# Designing a helical minibinder against arsenate reductase ArsC

The target is the arsenate reductase ArsC from Pseudomonadota: MNILFLCTHNSCRSILAEALTRHLASQSGYETPVAVASAGSSPRGFIHPLTLQYLSKWLIATDDLQSKSWDELTEFHPDVVITVCDQAAGESCPVWFGRAVKGHWGLPDPTRAGLTPAQIDTEFKLLLDVLTKRCEALLRLQQLDQAAIASIAHAYPL

The starting binder is a pair of helices joined by a loop, 66 residues in all: MEIEKLKKQLEILKKNHKNLKRNKKLMGDYPDPEERKSFKKRIKIRRKEIKKQIRKEEKELKKLLN

Here is the predicted structure of the unmutated complex.
């Protein structure tokens, strides 16, 4: 199963989702082979430092993570494409994503302006907790369809 | 089991320490100088924290191997 997470800039939320899903998939109890990627339509070109800070605090590997354009993913062939920010949900996917099942897991931007250090910490912890639950449910899906993906977001709201 | 878990954690910590330096390089000419300075400072602090954790876990691993 090839999983693609999208956010316009590919610097925080989609990076977190990729890293968490890859980490969880490496644990025992998941039978289906999984490949995970993330991308954006207008990538920042580097990952937000807070993204890497919180992933590293949780002992999640970051060595394969890169902020990149979806134009670099012509060979990935996703089975599922999940947008994680509202801007990305309004964007038309490239044709090389094919007939991937599409879903939307809208999440707040924990790097948005106006947050104190304590608020940033709370936002990242909540985001990582919700993403962990959503990604675990995704990895356990028996059938990959749009309704199942939407039900995961509804079960674990943020 | 304990030894293998600690070896895995050290591998992750070392890779994350290196990747923070790579991400700093990719930031390059990011146009906002105040954000660039703040981001680079944050990376430096986190890399120091990871280095301390690596030293701590290497000592623990050495104890278990003896």
């Amino acid at each position: 199963m090839n999983i693609l997470f999208l956010c316009t800039h590919n610097s925080c939320r989609s990076i977190l989702a990729e890293a968490l899903t890859r980490h969880l998939a490496s644990q025992s109890g998941y039978e289906t082979p999984v490949a995970v990627a993330s991308a954006g339509s207008s990538p920042r070109g580097f990952i937000h430092p807070l993204t890497l800070q919180y992933l590293s605090k949780w002992l999640i590997a970051t060595d394969d993570l890169q902020s990149k354009s979806w134009d670099e993913l012509t060979e990935f062939h996703p089975d599922v494409v999940i947008t994680v920010c509202d801007q990305a949900a309004g964007e038309s996917c490239p044709v090389w994503f094919g007939r991937a099942v599409k879903g939307h897991w809208g999440l707040p931007d924990p790097t948005r302006a106006g947050l104190t250090p304590a608020q940033i910490d709370t936002e990242f912890k909540l985001l990582l907790d919700v993403l962990t639950k959503r990604c675990e449910a995704l990895l356990r899906l028996q059938q990959l369809d749009q309704a199942a993906i939407a039900s995961i977001a509804h079960a674990y709201p943020l | 089991m304990e030894i293998e878990k600690l070896k895995k954690q050290l591998e992750i910590l070392k890779k994350n320490h290196k990747n923070l330096k790579r991400n700093k390089k990719l930031m390059g000419d990011y146009p906002d100088p105040e954000e660039r300075k703040s981001f680079k400072k944050r990376i430096k602090i986190r890399r120091k924290e990871i280095k301390k954790q690596i030293r701590k876990e290497e000592k623990e691993l050495k104890k278990l191997l003896n």

The site on ArsC runs from a loop carrying Arg44, Phe46, Ile47 and His48, through a helix with Pro49, Leu52, Gln53 and Ser56, into another loop spanning Leu59 to Leu65. Every structure and outcome here comes from a predictive model, and no binding has been measured.

Each variant is compared with the reference, the best design so far, initially the starting binder. Substitutions always refer to the binder.

## The Thr62 loop and the Phe46 patch

What happens when N19V in the first helix joins Y30H in the loop and F39L in the second helix? The variant ranks far lower. Val19 still touches the target's Thr62 but cannot make the hydrogen bonds that Asn19 does, a plausible cost. His30 and Leu39 keep their predecessors' partners, including the target's Phe46.

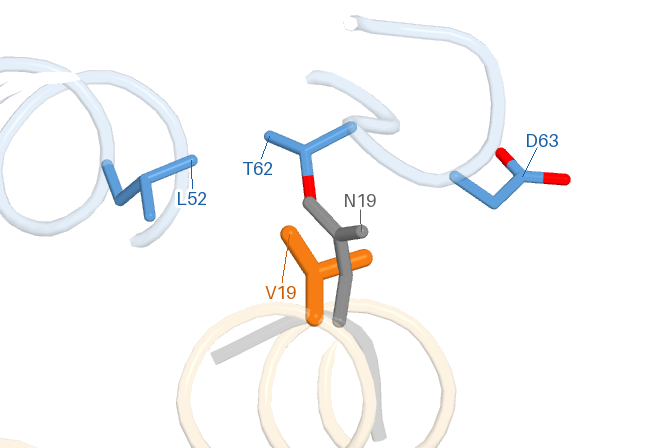
N19V beside the target's Leu52, Thr62 and Asp63, with the old side chain gray, the new one orange and target residues blue. Only one of the repeated predictions is pictured each time, with dashes for its possible hydrogen bonds; a bond that most other predictions lack is treated as absent in the text.

What if F39L comes with M27Y and I50Q? Computed binding goes down sharply. The larger Tyr27 extends its reach to the target's Ile47 and Pro49, but the binder's Asn23 loses its hold on Ile47, and Leu39 no longer meets Phe46. Gln50, like the isoleucine, only grazes the target's Ser56. New contacts may come at the expense of existing ones.

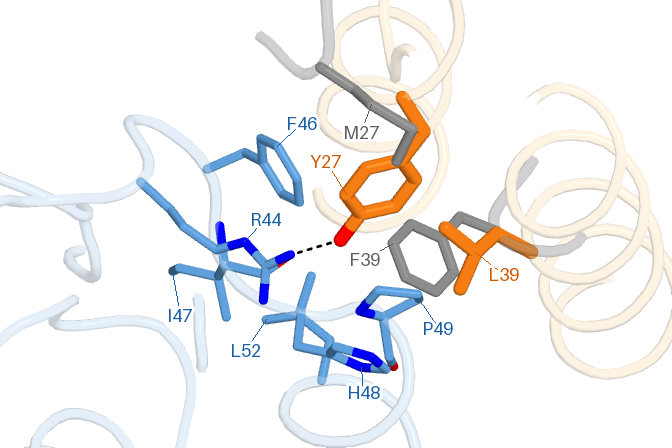
F39L and M27Y near the target's Phe46, Ile47, His48 and Pro49.

How do I12T and K15R, in the first helix, fare alongside Y30H? They rank much worse, and the model cannot place the binder reliably. In the reference, Ile12 lies against the target's Leu59 and Lys15 forms a salt bridge with its Asp63. Arginine keeps that charge, so the cause is not obvious.

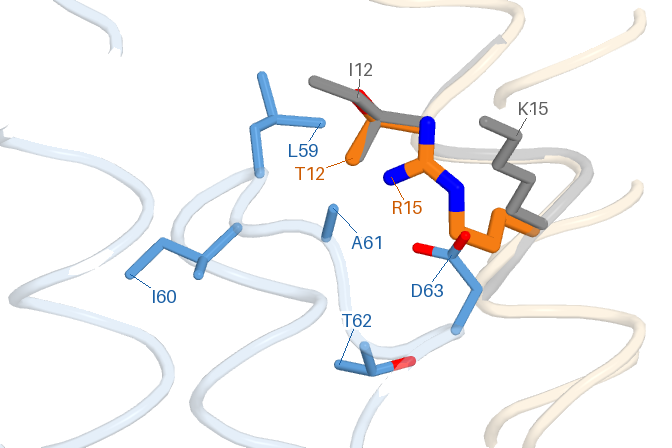
I12T and K15R, overlaid on the reference pose, beside target residues Leu59 to Asp63.

Can the first helix take L20A, L26Q and M27L together? This variant ranks far lower. Gln26 and Leu27 both touch the target's Phe46, but Ala20 is too short to keep the leucine's contact with Leu52. Uncovering that hydrophobic surface may contribute, and the binder's Lys15, Asn16 and Asn23 also lose packing.

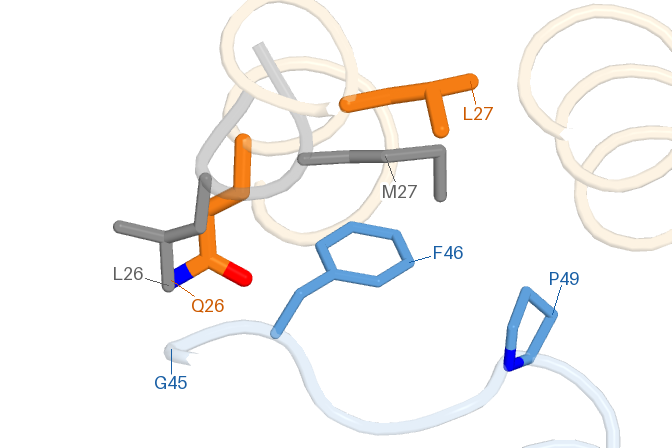
M27L and L26Q near the target's Gly45, Phe46 and Pro49.

## Polar side chains along both helices

What about N19S and R46Q, one in each helix, with Y30H? Computed binding goes up, and all three substitutions enter the reference. Ser19 keeps the hydrogen bonds to the target's Thr62 and adds one to the backbone of Asp63. Where Arg46 stretched toward Ser56 and Lys57, Gln46 hydrogen-bonds to Gln53 and the Pro49 backbone. His30 stays on Phe46. The shorter polar side chains may fit better, though their individual shares are unknown.

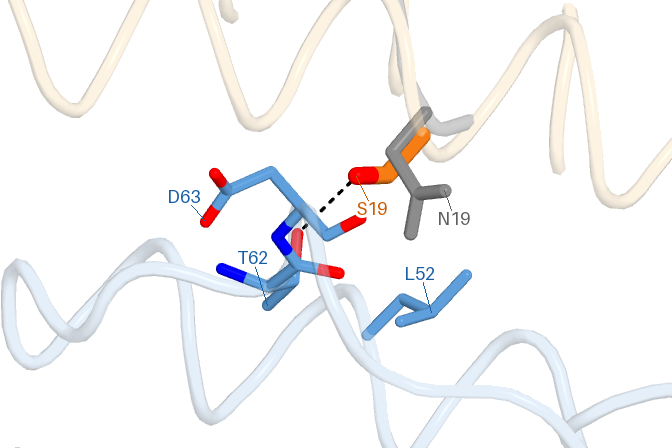
N19S beside the target's Leu52, Thr62 and Asp63.

How does the model respond to N16Q, R22S and F39Y? The ranking is far worse, with no dependable bound structure. In the reference, Asn16 hydrogen-bonds to the target's Ser56, Ile60 and Thr62, Arg22 reaches the backbone of Asp63 and Leu65, and Phe39 rests on Phe46, His48 and Pro49. Disturbing any of these could be responsible.

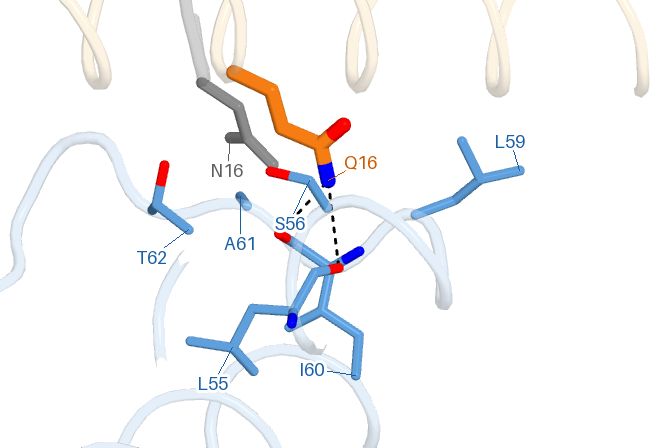
N16Q among the target's Ser56, Ile60, Ala61 and Thr62.

Where do N23Q, E35L and F39M leave the design? It ranks lower. The longer Gln23 hydrogen-bonds to the target's backbone at Leu65 instead of Ile47. Leu35 lacks the charge for Glu35's salt bridge with Arg44, and Met39 retains only Pro49 from the aromatic ring's partners. The binder's Ser19 loses backbone hydrogen bonds too.

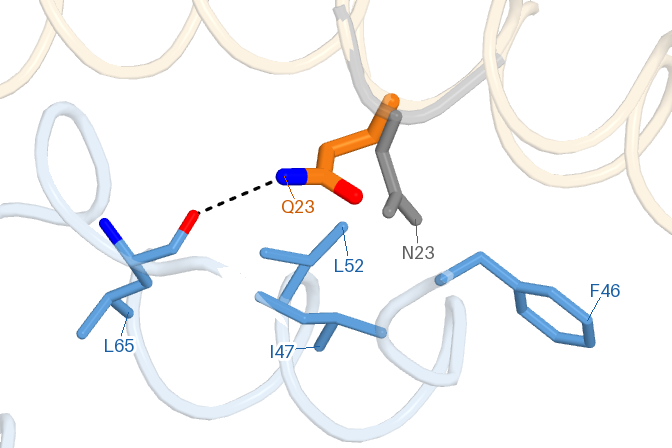
N23Q near the target's Ile47, Leu52 and Leu65.

And N16H with E35Q and Q46N? Computed binding goes down. His16 still bonds to the target's Ile60 backbone but gives up Ser56 and Thr62 as hydrogen-bond partners. Neutral Gln35 drifts from Arg44, while the shorter Asn46 touches Gln53 without bonding to it. The accumulated polar losses are a likely explanation.

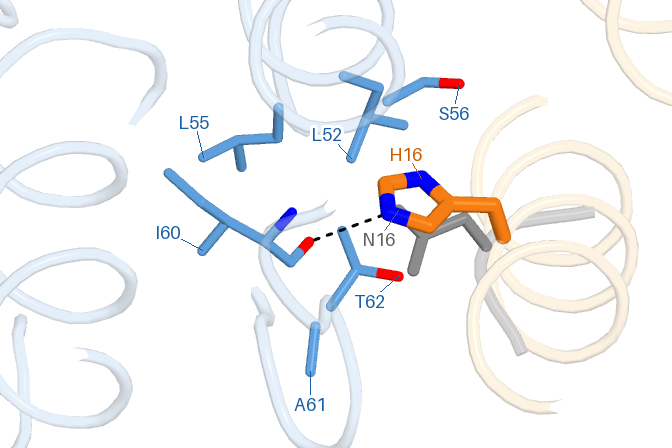
N16H among the target's Leu55, Ser56, Ile60 and Thr62.

What follows from S19A, L20K and E35R? The variant ranks much lower, and its placement on the target is uncertain. Chemistry suggests reasons: alanine lacks the hydroxyl that bonds to the target's Thr62, lysine brings charge to the hydrophobic Leu52, and arginine would face Arg44 with a like charge.

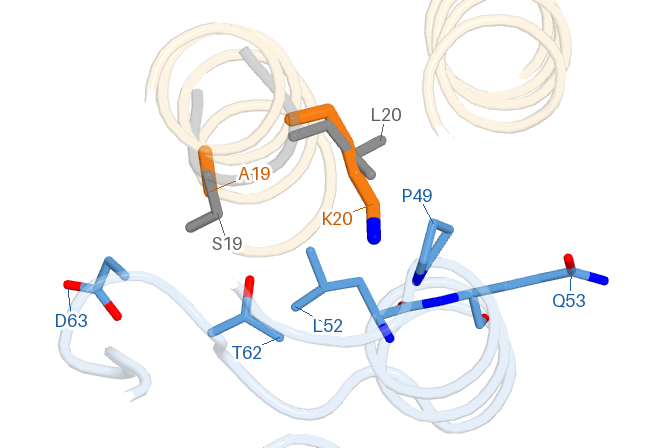
S19A and L20K, overlaid on the reference pose, near the target's Leu52, Thr62 and Asp63.

## The rim of the interface

Do H17V, M27I and E49D make a difference? The variant ranks higher and becomes the reference, carrying all three forward. Ile27 takes over the methionine's contact with the target's Phe46, and the binder's Ile12 picks up Ala61. Positions 17 and 49 have no lasting target contact before or after, so the contacts do little to explain the gain.

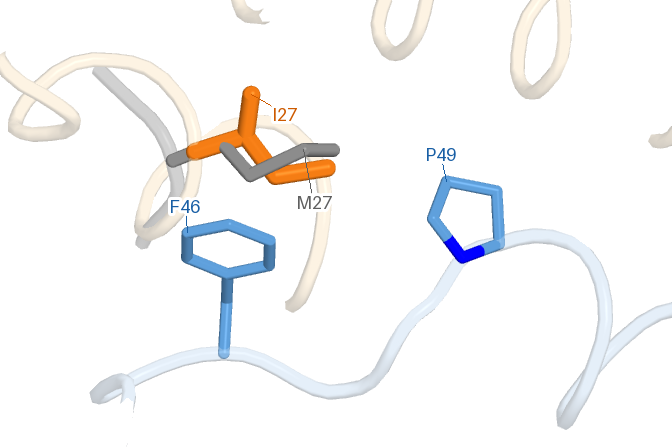
M27I beside the target's Phe46 and Pro49.

What does I12T do in the company of L10I and K56E? Computed binding is essentially unchanged, and the reference stays. Thr12 keeps the target's Ala61 but lets go of Leu59 and Ile60, while positions 10 and 56 remain outside the interface. Full hydrophobic packing at position 12 appears dispensable in this setting.

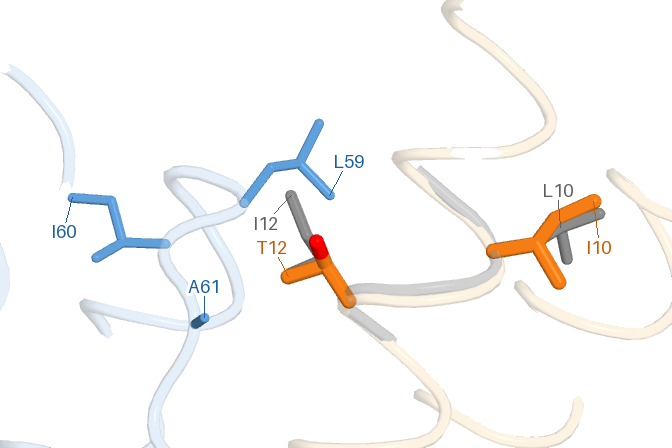
I12T and L10I, with the target's Leu59, Ile60 and Ala61.

## The target's helix and its flanking loops

How does the second helix handle F39N, R42F and Q46N? The design ranks worse. Asn39 keeps the target's Pro49 but loses Phe46 and His48. Phe42 covers Pro49 and Leu50 as the arginine does, yet cannot hydrogen-bond to Gln53. Asn46 drops its hydrogen bonds as well, leaving this helix with less packing and fewer polar links.

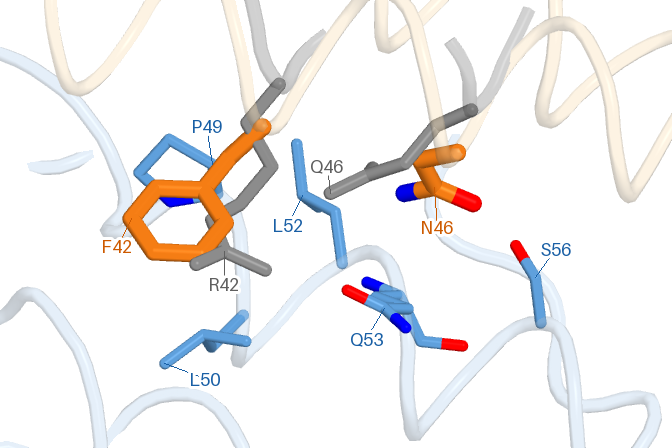
Q46N and R42F facing the target's Pro49, Leu50 and Gln53.

What of N16V, L20M and N23Q, on successive turns of the first helix? Computed binding falls steeply. Met20 and Gln23 preserve their predecessors' contacts, but Val16 merely touches the target's Ser56 and Thr62, with no polar group to replace the asparagine's hydrogen bonds. That is the likeliest cause, although neighboring binder residues also lose contacts.

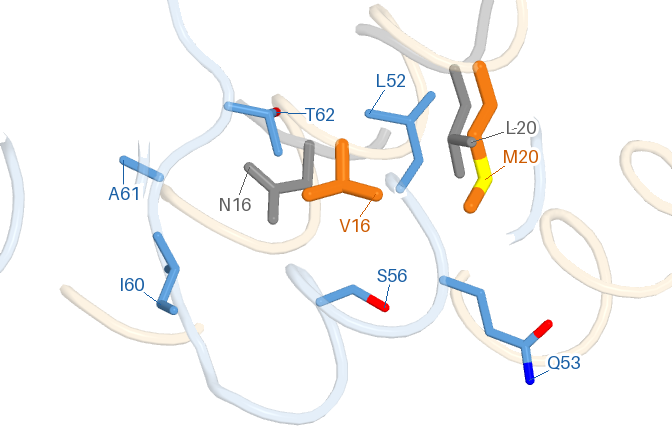
N16V and L20M near the target's Leu52, Ser56 and Thr62.

What if arginine returns through Q46R, along with I12V and K15N? The result ranks far lower. Arg46 lies against the target's Gln53 and Lys57 without the glutamine's hydrogen bonds. Val12 reaches only Leu59, and uncharged Asn15 cannot form the salt bridge with Asp63. The binder's Glu35 also parts from Arg44, so the losses span the site.

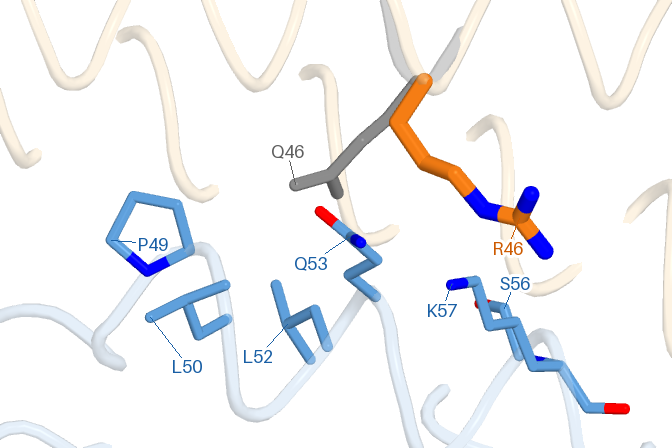
Q46R near the target's Pro49, Gln53 and Lys57.

How do N16S, S19Q and R42N work together? They rank about level with the reference and are not kept. Ser16 retains only the hydrogen bond to the target's Ser56, while Gln19 bonds to the backbone of Thr62 and Leu65 and touches Leu52. Asn42 loses Leu50 but still bonds to Gln53. The longer residue at 19 may compensate for the shorter one at 16.

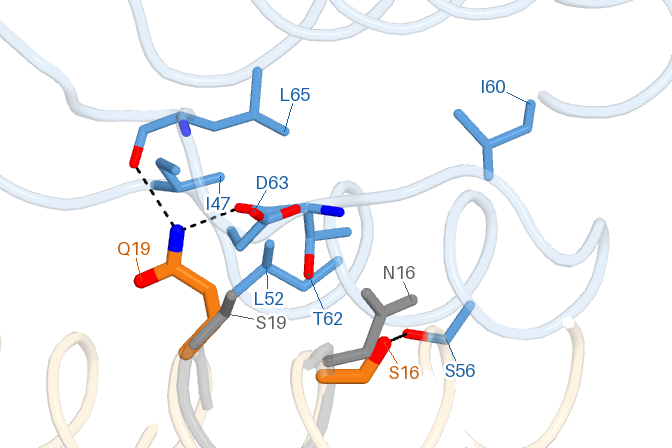
S19Q and N16S near the target's Leu52, Ser56, Thr62 and Leu65.

What comes of Q9M, L20Q and Q46N? The ranking barely moves, so the reference stands. Met9 stays on the target's Leu59, and Gln20 still covers Leu52, suggesting that a polar side chain can serve there. Asn46 loses the hydrogen bond to Gln53 but this time keeps the one to the Pro49 backbone. The Glu35 salt bridge with Arg44 disappears without evident penalty.

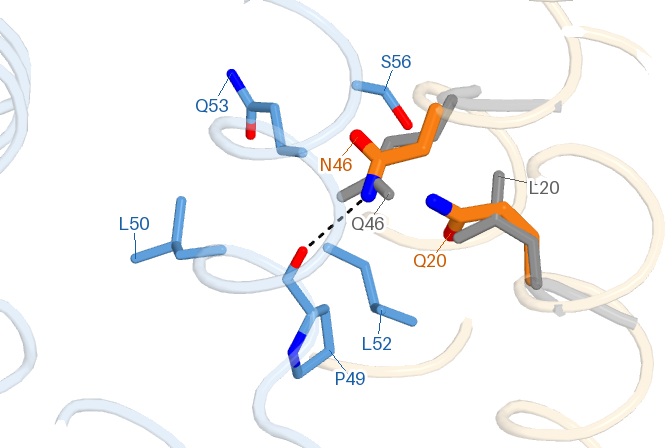
Q46N and L20Q facing the target's Pro49, Leu52 and Gln53.

What about the conservative substitutions L20M, E35D and I50L? Computed binding goes down. Met20 still meets the target's Leu52, Asp35 keeps the salt bridge with Arg44, and Leu50 makes fuller contact with Ser56 than the isoleucine does. The contacts leave this decline unexplained.

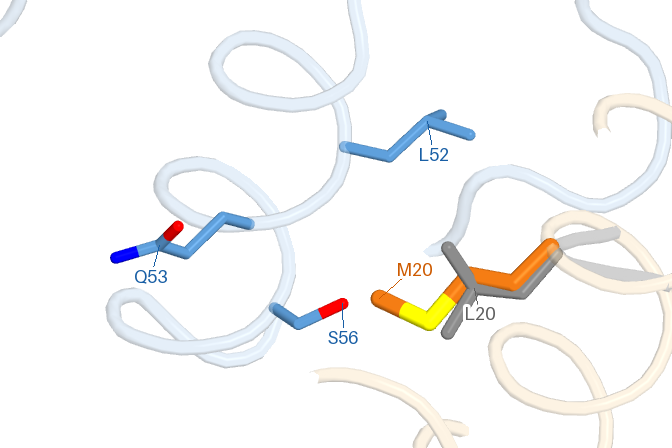
L20M beside the target's Leu52, Gln53 and Ser56.

## What ArsC wants from a binder

The best design carries N19S, Y30H and R46Q together with H17V, M27I and E49D. It ranks far higher than the starting binder, with a confidently predicted interface.

Its sequence is: MEIEKLKKQLEILKKNVKSLKRNKKLIGDHPDPEERKSFKKRIKIQRKDIKKQIRKEEKELKKLLN

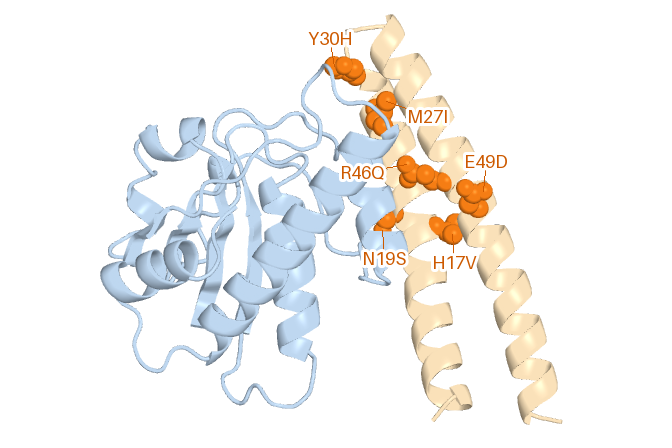
The whole final complex, with the target pale blue, the binder pale orange and side chains that differ from the start as orange spheres.

Because substitutions come in groups, single-position preferences are inferences. Along the binder's first helix, the predictions favor hydrogen bonds to the target's Thr62 loop, from Asn16 and Ser19, though Ser16 with Gln19 also serves. They favor Lys15 opposite Asp63, Asn23 on the Ile47 backbone, and leucine or perhaps glutamine at position 20 over Leu52. Gln9, Ile12 and Leu13 cover Leu59, with some latitude at 9 and 12.

At the other end of the site, the predictions favor the binder's Ile27, His30 and Phe39 around the target's Phe46, with Ile43 on Pro49 and Glu35 near Arg44. They also favor side chains at 42 and 46 that can hydrogen-bond to Gln53 or the Pro49 backbone, as Arg42 and Gln46 do.

The predictions argue against nonpolar residues at 16 or 19, alanine, lysine or methionine at 20, and arginine at 46. Every variant that replaces Lys15, Asn23, Glu35 or Phe39 also ranks lower, so these residues are the safer ones to keep.